The starting design was an antibody Fv set against a nucleotidyltransferase domain-containing protein from Thermofilum sp.

Target: MEILVEAVKTVFGEGAEVYVFGSAVEGKLTVDSDVDIAIILEEPPRASREKSRLLSRLWKVMEEKGVPWWYPFEIHLLTKEELSLLEGAKLVRVL

Starting design: VH: EVKLVESEGGLVQPGSSMKFSCTASGFTFSSKSMAWVRQVPGKGLEWVANIDRDGSSTDYLDSLKSRFIISRDNAKNILYLQMSSLKSEDTATYYCARLEMRLGLSYWGQGTTLTVSS VL: DIVMTQSQKFMSTSVGDRVSVTCKASQNINDFLAWYQQKPGQSPKALIYSAFERASGVPDRFTGSGSGTDFTLTINNVQSEDLAYFCQQTKGKKLTFGGGTKLEIK

Predicted structure:
């Protein structure tokens, strides 16, 4: 998680909020599980091309910082409002 | 400039073993994951195996994992594929490739041909 | 395993045409989709990653689109050297390819 947090700061700035949710926080992680990560942005990109460009940059920075190839992160770029729509899910803030 | 150069291919009999090497230059080899991909003549591409940057994690096409071993020597900038108990269906051109996490195979070698024939 | 299907194995076309190559995943792969080009007698070359992003040096006549399970590579102004295109999912640990689409250029 420390490397992920630093990579998020590099790509999105120090003001970004980051949460973990899904099976990772519910104690249900398996070998096939994704680790669901929410990155909270005031204006996340809506066009698929712009979203893919930012996520590609994030993946490149994480690899440069030493994230193992097999880490199963699933990255979600959300607004604060969209985060609130995850009601009923456990959220752990990590940034 | 990134370069990946596979060792010379060969003709072998079924049941034989063969080891390919791939020499990398133009980038920090120890910082990148690597993969092997093969292609039967006139056919599509088939992923064979990948290996993490320090060799601590590998994965294989399920049908090959008992016979093929991917490895790397980061001091020499060499990727390896050890193949044993070779079968006629292993006949293909084998490519060394640099793997970008979640993004795909950014650079490919020229390929080296294995022929397994009685 | 995630199965990648390119339903059109061969496509007839002419120099200057616009062609769409399709690729379908057996399950949601988000945008973790790469496209490769293979010219006659050459090794494959990275074309598109993340469904949309052109690899370095790739001309803008190549455009990727789609997400989830259905993906398209659009090739504008087809060239005589355009030959074969392969998709690959990069979501799973096992990096499976589609069967490929070969252009037959008249």
């Amino acid at each position: 998680m420390e490397i992920l947090v630093e990579a998020v700061k590099t790509v999105f700035g120090e003001g970004a909020e980051v949460y973990v949710f899904g099976s990772a926080v519910e104690g249900k992680l398996t070998v096939d599980s994704d680790v669901d990560i929410a990155i909270i942005l005031e204006e996340p990109p809506r066009a698929s091309r712009e979203k893919s460009r930012l996520l590609s940059r994030l993946w490149k920075v994480m690899e440069e910082k030493g994230v193992p190839w097999w880490y199963p992160f699933e990255i979600h770029l959300l607004t604060k409002e969209e985060l609130s729509l995850l009601e009923g899910a456990k959220l752990v803030r990590v940034l | 400039e990134v370069k990946l150069v596979e060792s010379e291919g060969g003709l072998v009999q079924p049941g034989s073993s063969m080891k390919f090497s791939c020499t990398a230059s133009g980038f920090t080899f120890s910082s990148k994951s690597m993969a092997w991909v093969r292609q039967v003549p006139g056919k599509g591409l088939e992923w064979v195996a990948n290996i993490d940057r320090d060799g601590s994690s590998t994965d294989y096409l399920d049908s090959l994992k008992s016979r093929f071993i991917i490895s790397r020597d980061n001091a020499k900038n060499i990727l390896y594929l050890q193949m044993s108990s070779l079968k006629s269906e292993d006949t293909a051109t084998y490519y060394c490739a640099r793997l970008e996490m979640r993004l795909g195979l950014s650079y490919w070698g020229q390929g080296t041909t294995l022929t397994v024939s009685s | 395993d995630i199965v990648m299907t390119q339903s059109q194995k061969f496509m007839s076309t002419s120099v200057g045409d616009r062609v769409s190559v399709t690729c379908k995943a057996s399950q949601n792969i988000n945008d973790f989709l790469a496209w490769y080009q293979q010219k006659p007698g050459q090794s494959p070359k990275a074309l598109i990653y993340s469904a949309f992003e052109r690899a370095s040096g790739v001309p803008d006549r190549f455009t990727g689109s789609g997400s989830g399970t259905d993906f398209t590579l659009t090739i504008n102004n087809v060239q005589s050297e355009d030959l074969a295109y392969f998709c690959q999912q990069t979501k799973g640990k096992k990096l499976t390819f589609g069967g490929g689409t070969k252009l037959e250029i008249k």

Nothing was tested at the bench, so all structures and effects on binding here are model predictions. Residues are numbered sequentially along each chain, not by an antibody scheme.

The Fv lay along a target helix and the loop after it. Light-chain CDR-L2 covered target Ser48 to Ser56, while heavy-chain CDR-H3 rested on Ser56, Trp59, Lys60, Glu63 and Trp69. At the edges, heavy-chain Ser57 met target Trp70 and light-chain Asn30 reached target Glu74.

The first design paired heavy-chain M101V with light-chain K91Y. Met101 had rested against target Trp59, Glu63 and Trp69, while Lys91 only grazed Asp34 and Glu74. After these swaps, the binder was predicted to hold the target more loosely than the starting design did. No reliable placement emerged. Valine may have been too short to span the tryptophans, or tyrosine a poor match for the acidic patch.

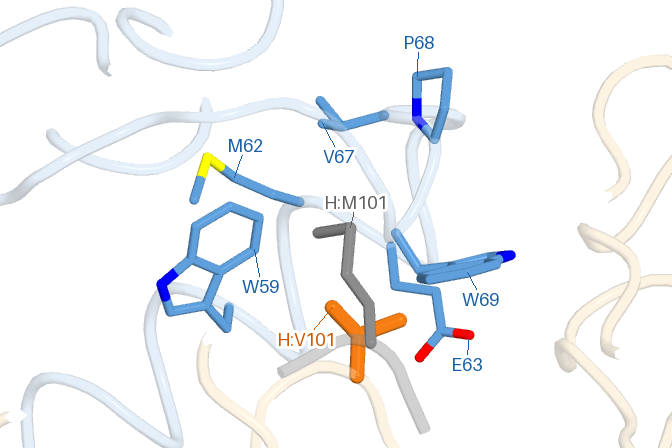
Heavy-chain M101V near target Trp59, Glu63 and Trp69, with the old side chain gray, the new one orange and target residues blue. Only one of the repeated predictions is pictured each time, with dashes for its possible hydrogen bonds; the text goes by what most predictions agree on, which may be fewer bonds.

Next came heavy-chain E100R with light-chain N30G. Glu100 had sat near the like-charged target Glu63, and Asn30 had hydrogen-bonded to target Glu74. Together the swaps lowered predicted affinity, and the binding pose became uncertain. Arginine might have been expected to suit Glu63, but glycine removed a hydrogen-bonding side chain at the same time, so neither effect could be read alone.

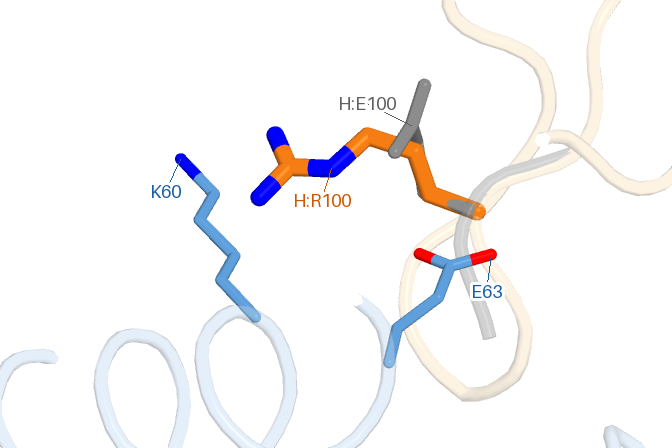
Heavy-chain E100R, laid onto the earlier pose, near target Lys60 and Glu63.

Light-chain E53Q changed a CDR-L2 glutamate that lay against target Arg53 and hydrogen-bonded to its backbone. This variant's predicted engagement with the target intensified greatly, making it the running best. Gln53 stayed against Arg53 and hydrogen-bonded to Ser52 and the Arg49 backbone. Heavy-chain Ser33 gained contact with target Trp69, though light-chain Asp31 and Ser50 lost hydrogen bonds to Ser52 and Ser56, respectively. An amide can donate hydrogen bonds where a carboxylate only accepts them, which probably mattered more than a negative charge beside the arginines.

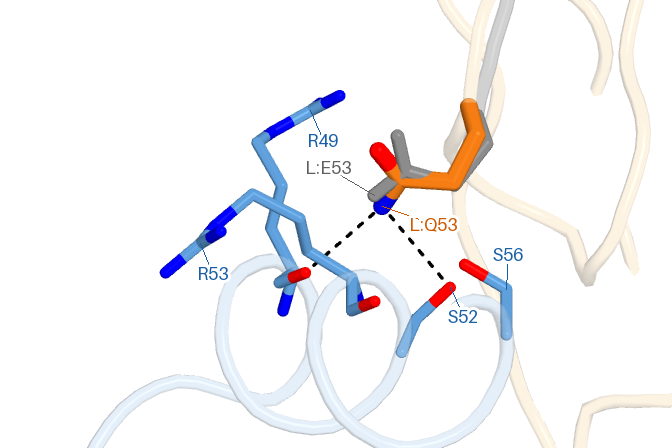
Light-chain E53Q among target Arg49, Ser52, Arg53 and Ser56.

Heavy-chain L99W enlarged a CDR-H3 residue that touched target Trp69. Relative to the running best, it was likely neutral for binding and was not kept. Trp99 still touched Trp69. Heavy-chain Asp52 replaced Ser33 against that ring, Arg53 bonded to the target Val67 backbone, and Met101 reached target Met62. The extra bulk seemed to rearrange contacts without a net gain.

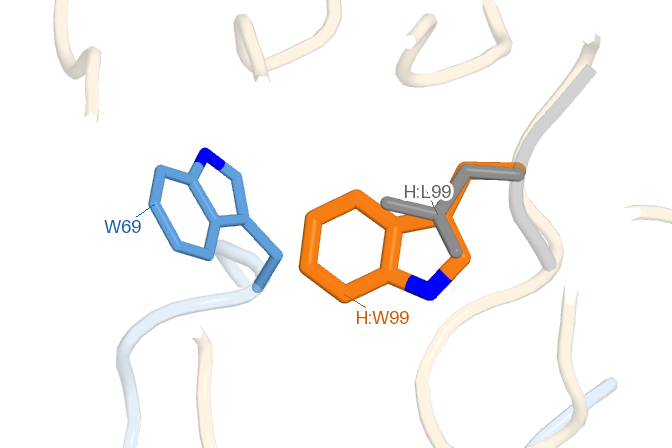
Heavy-chain L99W beside target Trp69.

Heavy-chain R102V was combined with light-chain D31H. Arg102 had leaned on target Trp59 and hydrogen-bonded to the backbones of Tyr71 and Phe73, while Asp31 only brushed Ser52. In this variant, the modelled bond with the target was far weaker than in the running best. Val102 touched Ser56, Trp59 and Lys60, and His31 touched Ser52 and Leu55. Light-chain Lys91 gained a salt bridge to target Glu74, but heavy-chain Lys32 lost one to Glu63. Valine's side chain cannot make the arginine's hydrogen bonds, a plausible cost, although the histidine may have contributed.

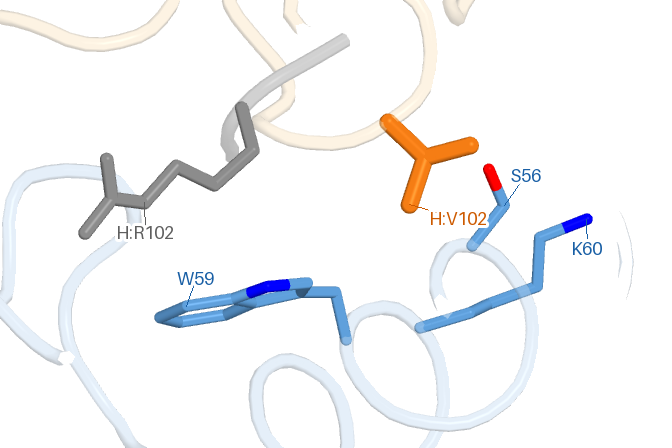
Heavy-chain R102V near target Ser56, Trp59 and Lys60, with the old binder laid onto the new pose.

Light-chain F52W altered the ring that covered target Ser48, Arg49 and Ser52, at a position whose backbone also bonded to Arg49. Its predicted effect on binding was strongly unfavorable. The complex had no dependable pose, perhaps because the larger indole could not fit so close to the helix.

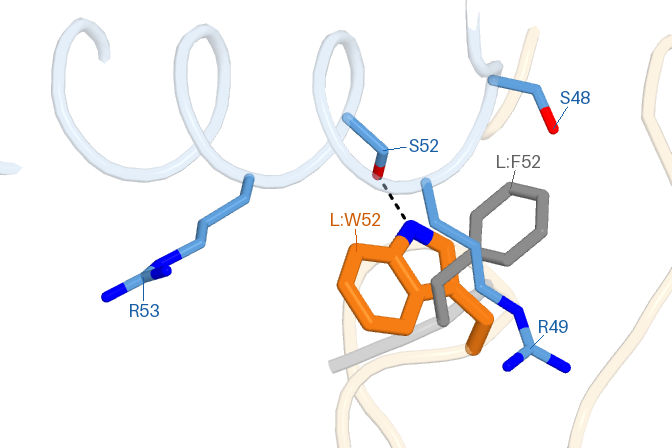
Light-chain F52W beside target Ser48, Arg49, Ser52 and Arg53.

Heavy-chain E100Y and light-chain Q53L replaced the glutamate near target Glu63 and the glutamine bonded to Arg49 and Ser52. With both in place, the binder was expected to hold on far more loosely than the running best. Its position on the target was unresolved. Leucine lacks the amide for those hydrogen bonds, but the tyrosine could equally have been responsible.

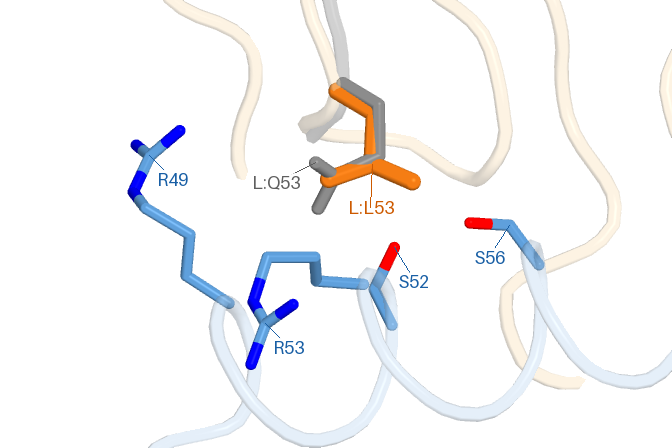
Light-chain Q53L, laid onto the earlier pose, near target Arg49, Ser52, Arg53 and Ser56.

Heavy-chain S57E and light-chain K93R changed residues that both touched target Trp70. The pair raised predicted affinity and became the running best. Glu57 stayed on Trp70, while Arg93 spanned Trp69 and Trp70. Heavy-chain Lys32 lost its salt bridge to target Glu63, and heavy-chain Arg102 lost its bond to the Tyr71 backbone. Arginine's flat, positive end stacks well on aromatic rings and may have helped, but the gain could only be credited to the pair.

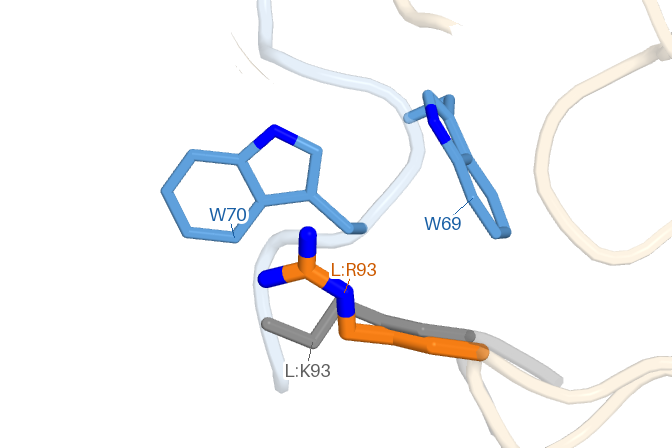
Light-chain K93R beside target Trp69 and Trp70.

Light-chain R93E then reversed the charge lying against target Trp69 and Trp70. Predicted engagement faded sharply, and no trustworthy pose remained. Tryptophan faces are electron-rich, so they probably suited a positive side chain much better than a carboxylate.

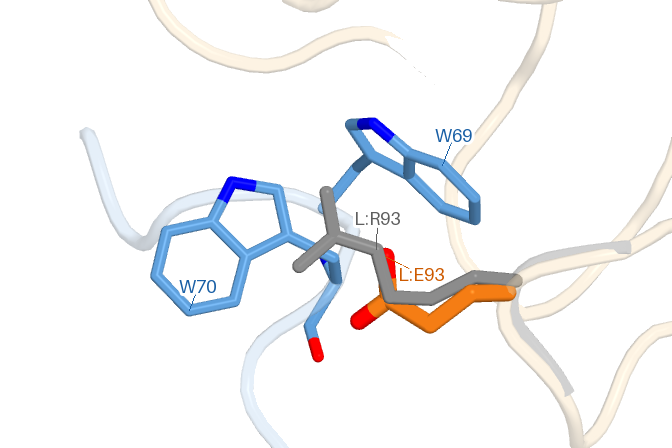
Light-chain R93E, laid onto the earlier pose, near target Trp69 and Trp70.

Light-chain Y49R replaced a framework tyrosine that rested on target Ser56 and Lys60 and hydrogen-bonded to the lysine. The swap was likely very detrimental to binding relative to the running best. The new arginine put a positive charge near Lys60 without the tyrosine's contacts, and heavy-chain Met101 came off target Val67. Repulsion and lost packing probably both counted.

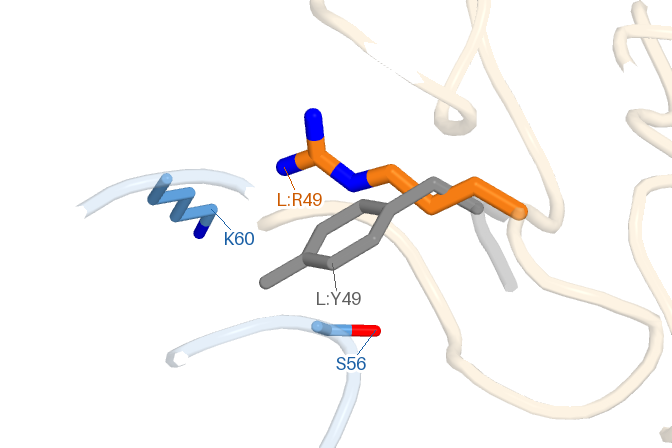
Light-chain Y49R near target Ser56 and Lys60.

Heavy-chain S33V came with light-chain S50N. Ser33 had touched target Trp69, and the backbone of Ser50 had hydrogen-bonded to target Ser52. The computed bond with the target was much weaker than in the running best. The variant could not be placed with confidence. Both swaps enlarged a small residue at the interface, so crowding at either site was possible.

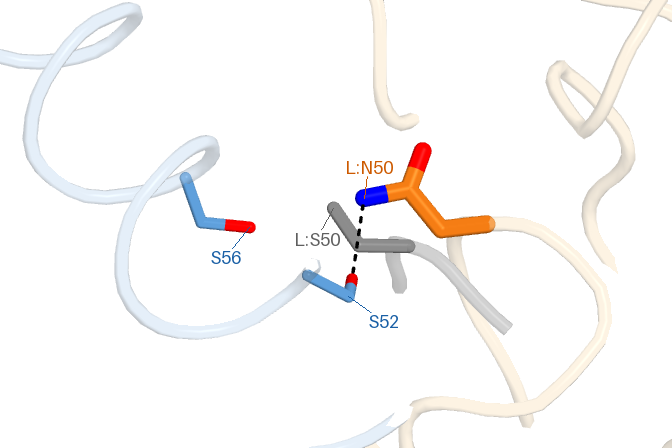
Light-chain S50N near target Ser52 and Ser56.

Heavy-chain R53E changed a CDR-H2 arginine that hydrogen-bonded to the target Glu63 backbone and touched Gly66. The predicted effect was highly unfavorable, and the pose was left in doubt. Glutamate probably could not replace arginine as a hydrogen-bond donor, and it would have brought more negative charge toward Glu63.

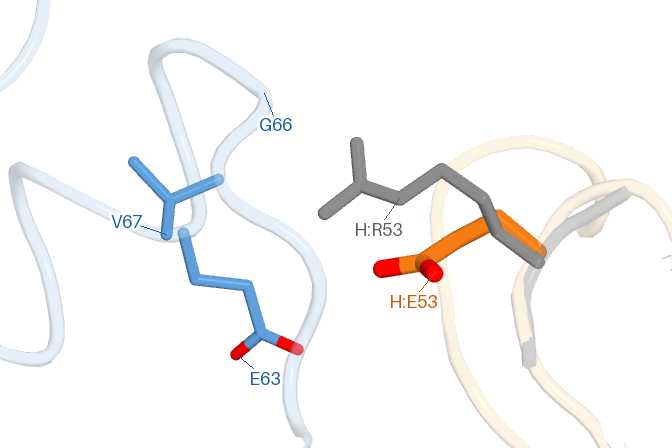
Heavy-chain R53E, laid onto the earlier pose, near target Glu63, Gly66 and Val67.

Light-chain Q53V returned to the glutamine that touched target Arg53 and bonded to Arg49 and Ser52. After this swap, the binder was predicted to grip more loosely than the running best. Val53 touched Ser52 and Arg53 but made no hydrogen bonds, although light-chain Asp31 regained its bond to Ser52. As with glutamate and leucine here, the result was consistent with a preference for the amide.

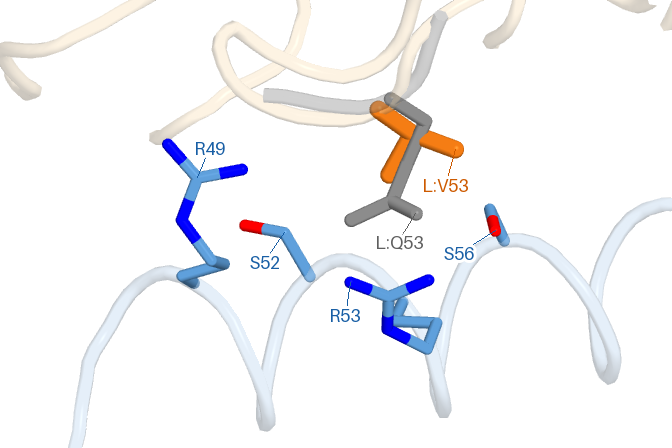
Light-chain Q53V among target Arg49, Ser52, Arg53 and Ser56.

Light-chain F32N removed a CDR-L1 ring that lay against target Trp59. It raised predicted affinity, and this design became the running best. Asn32 made only glancing contact with Trp59, and light-chain Lys91 formed a salt bridge with target Glu74. Heavy-chain Arg53 and Met101 lost contact with target Gly66 and Val67, respectively. The smaller residue may have made room for the salt bridge, though that bridge had also appeared in R102V/D31H and was evidently not enough by itself.

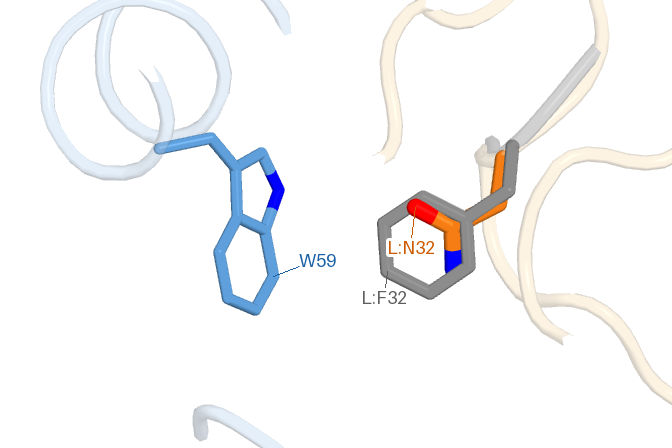
Light-chain F32N beside target Trp59.

Heavy-chain E100D shortened the acidic side chain near target Glu63. Modelled engagement with the target fell steeply. Asp100 remained close to the same like charge, and heavy-chain Met101 gained contact with target Pro68. These contacts did not explain the loss.

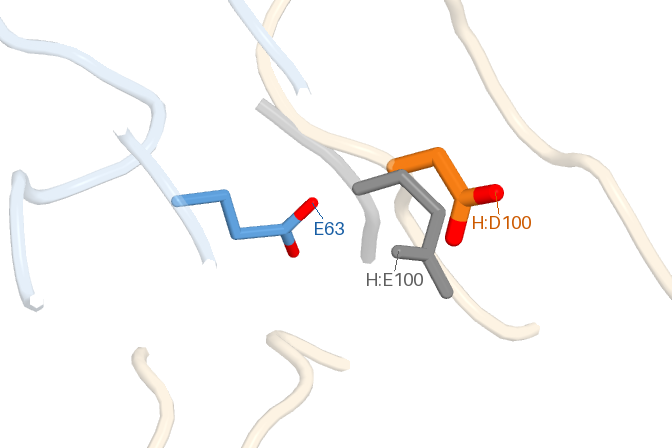
Heavy-chain E100D near target Glu63.

Light-chain N30R lengthened the residue that hydrogen-bonded to target Glu74. It was likely neutral for binding, and the running best was retained. Arg30 formed a salt bridge with Glu74 and bonded to the Ile75 backbone. Light-chain Lys91 also paired with target Asp34, and heavy-chain Met101 regained Val67. The cost of stripping water from these charges may have offset the new contacts.

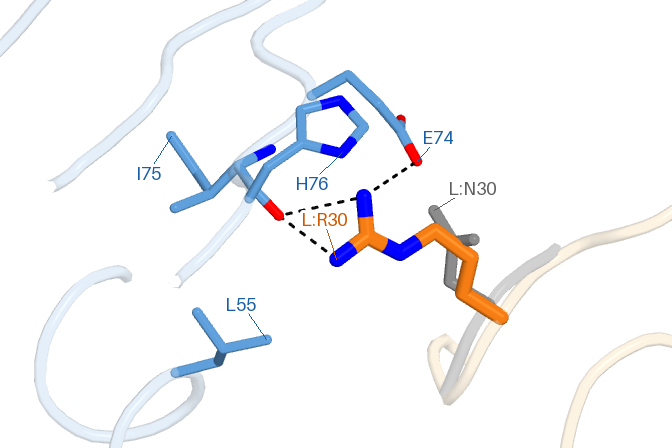
Light-chain N30R near target Leu55, Glu74, Ile75 and His76.

The best design overall carried heavy-chain S57E and light-chain F32N/E53Q/K93R. It was predicted to bind far better than the starting design, with a confidently modelled interface.

Final design: VH: EVKLVESEGGLVQPGSSMKFSCTASGFTFSSKSMAWVRQVPGKGLEWVANIDRDGSETDYLDSLKSRFIISRDNAKNILYLQMSSLKSEDTATYYCARLEMRLGLSYWGQGTTLTVSS VL: DIVMTQSQKFMSTSVGDRVSVTCKASQNINDNLAWYQQKPGQSPKALIYSAFQRASGVPDRFTGSGSGTDFTLTINNVQSEDLAYFCQQTKGRKLTFGGGTKLEIK

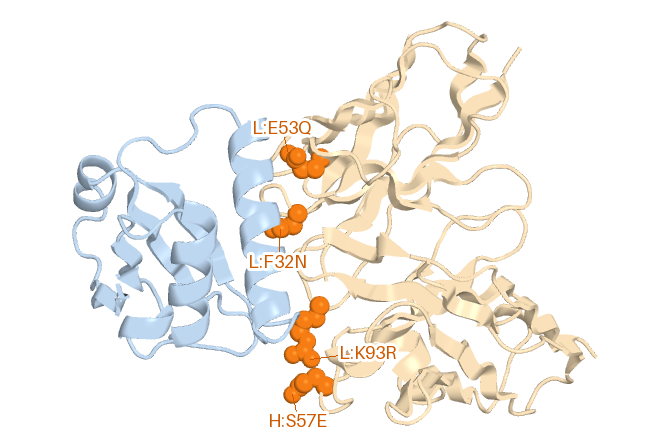
The final complex, with the target pale blue, the binder pale orange and side chains that differ from the start as orange spheres.

Along the target helix from Ser48 to Lys60, the predictions favored an amide at light-chain 53 to hydrogen-bond with Arg49 and Ser52, phenylalanine rather than tryptophan at light-chain 52, and an uncharged tyrosine at light-chain 49 beside Lys60. Around target Trp59 and Trp69, the favored designs kept heavy-chain Met101, Arg102 and Leu103, though none was tested alone, and a small polar residue did better than phenylalanine at light-chain 32. Target Trp69 and Trp70 were best served by light-chain Arg93, introduced together with heavy-chain Glu57. Heavy-chain Arg53 supplied a donor for the target Glu63 backbone, while light-chain Asn30 and Lys91 met target Glu74.

The predictions argued against acidic residues at light-chain 93 and heavy-chain 53, a positive charge beside target Lys60, and aliphatic residues at light-chain 53. They also favored leaving heavy-chain Glu100 alone despite its like-charged neighbor, since every design that changed it fared worse. Extra bulk at heavy-chain 99 and an added salt bridge from light-chain 30 brought no predicted gain.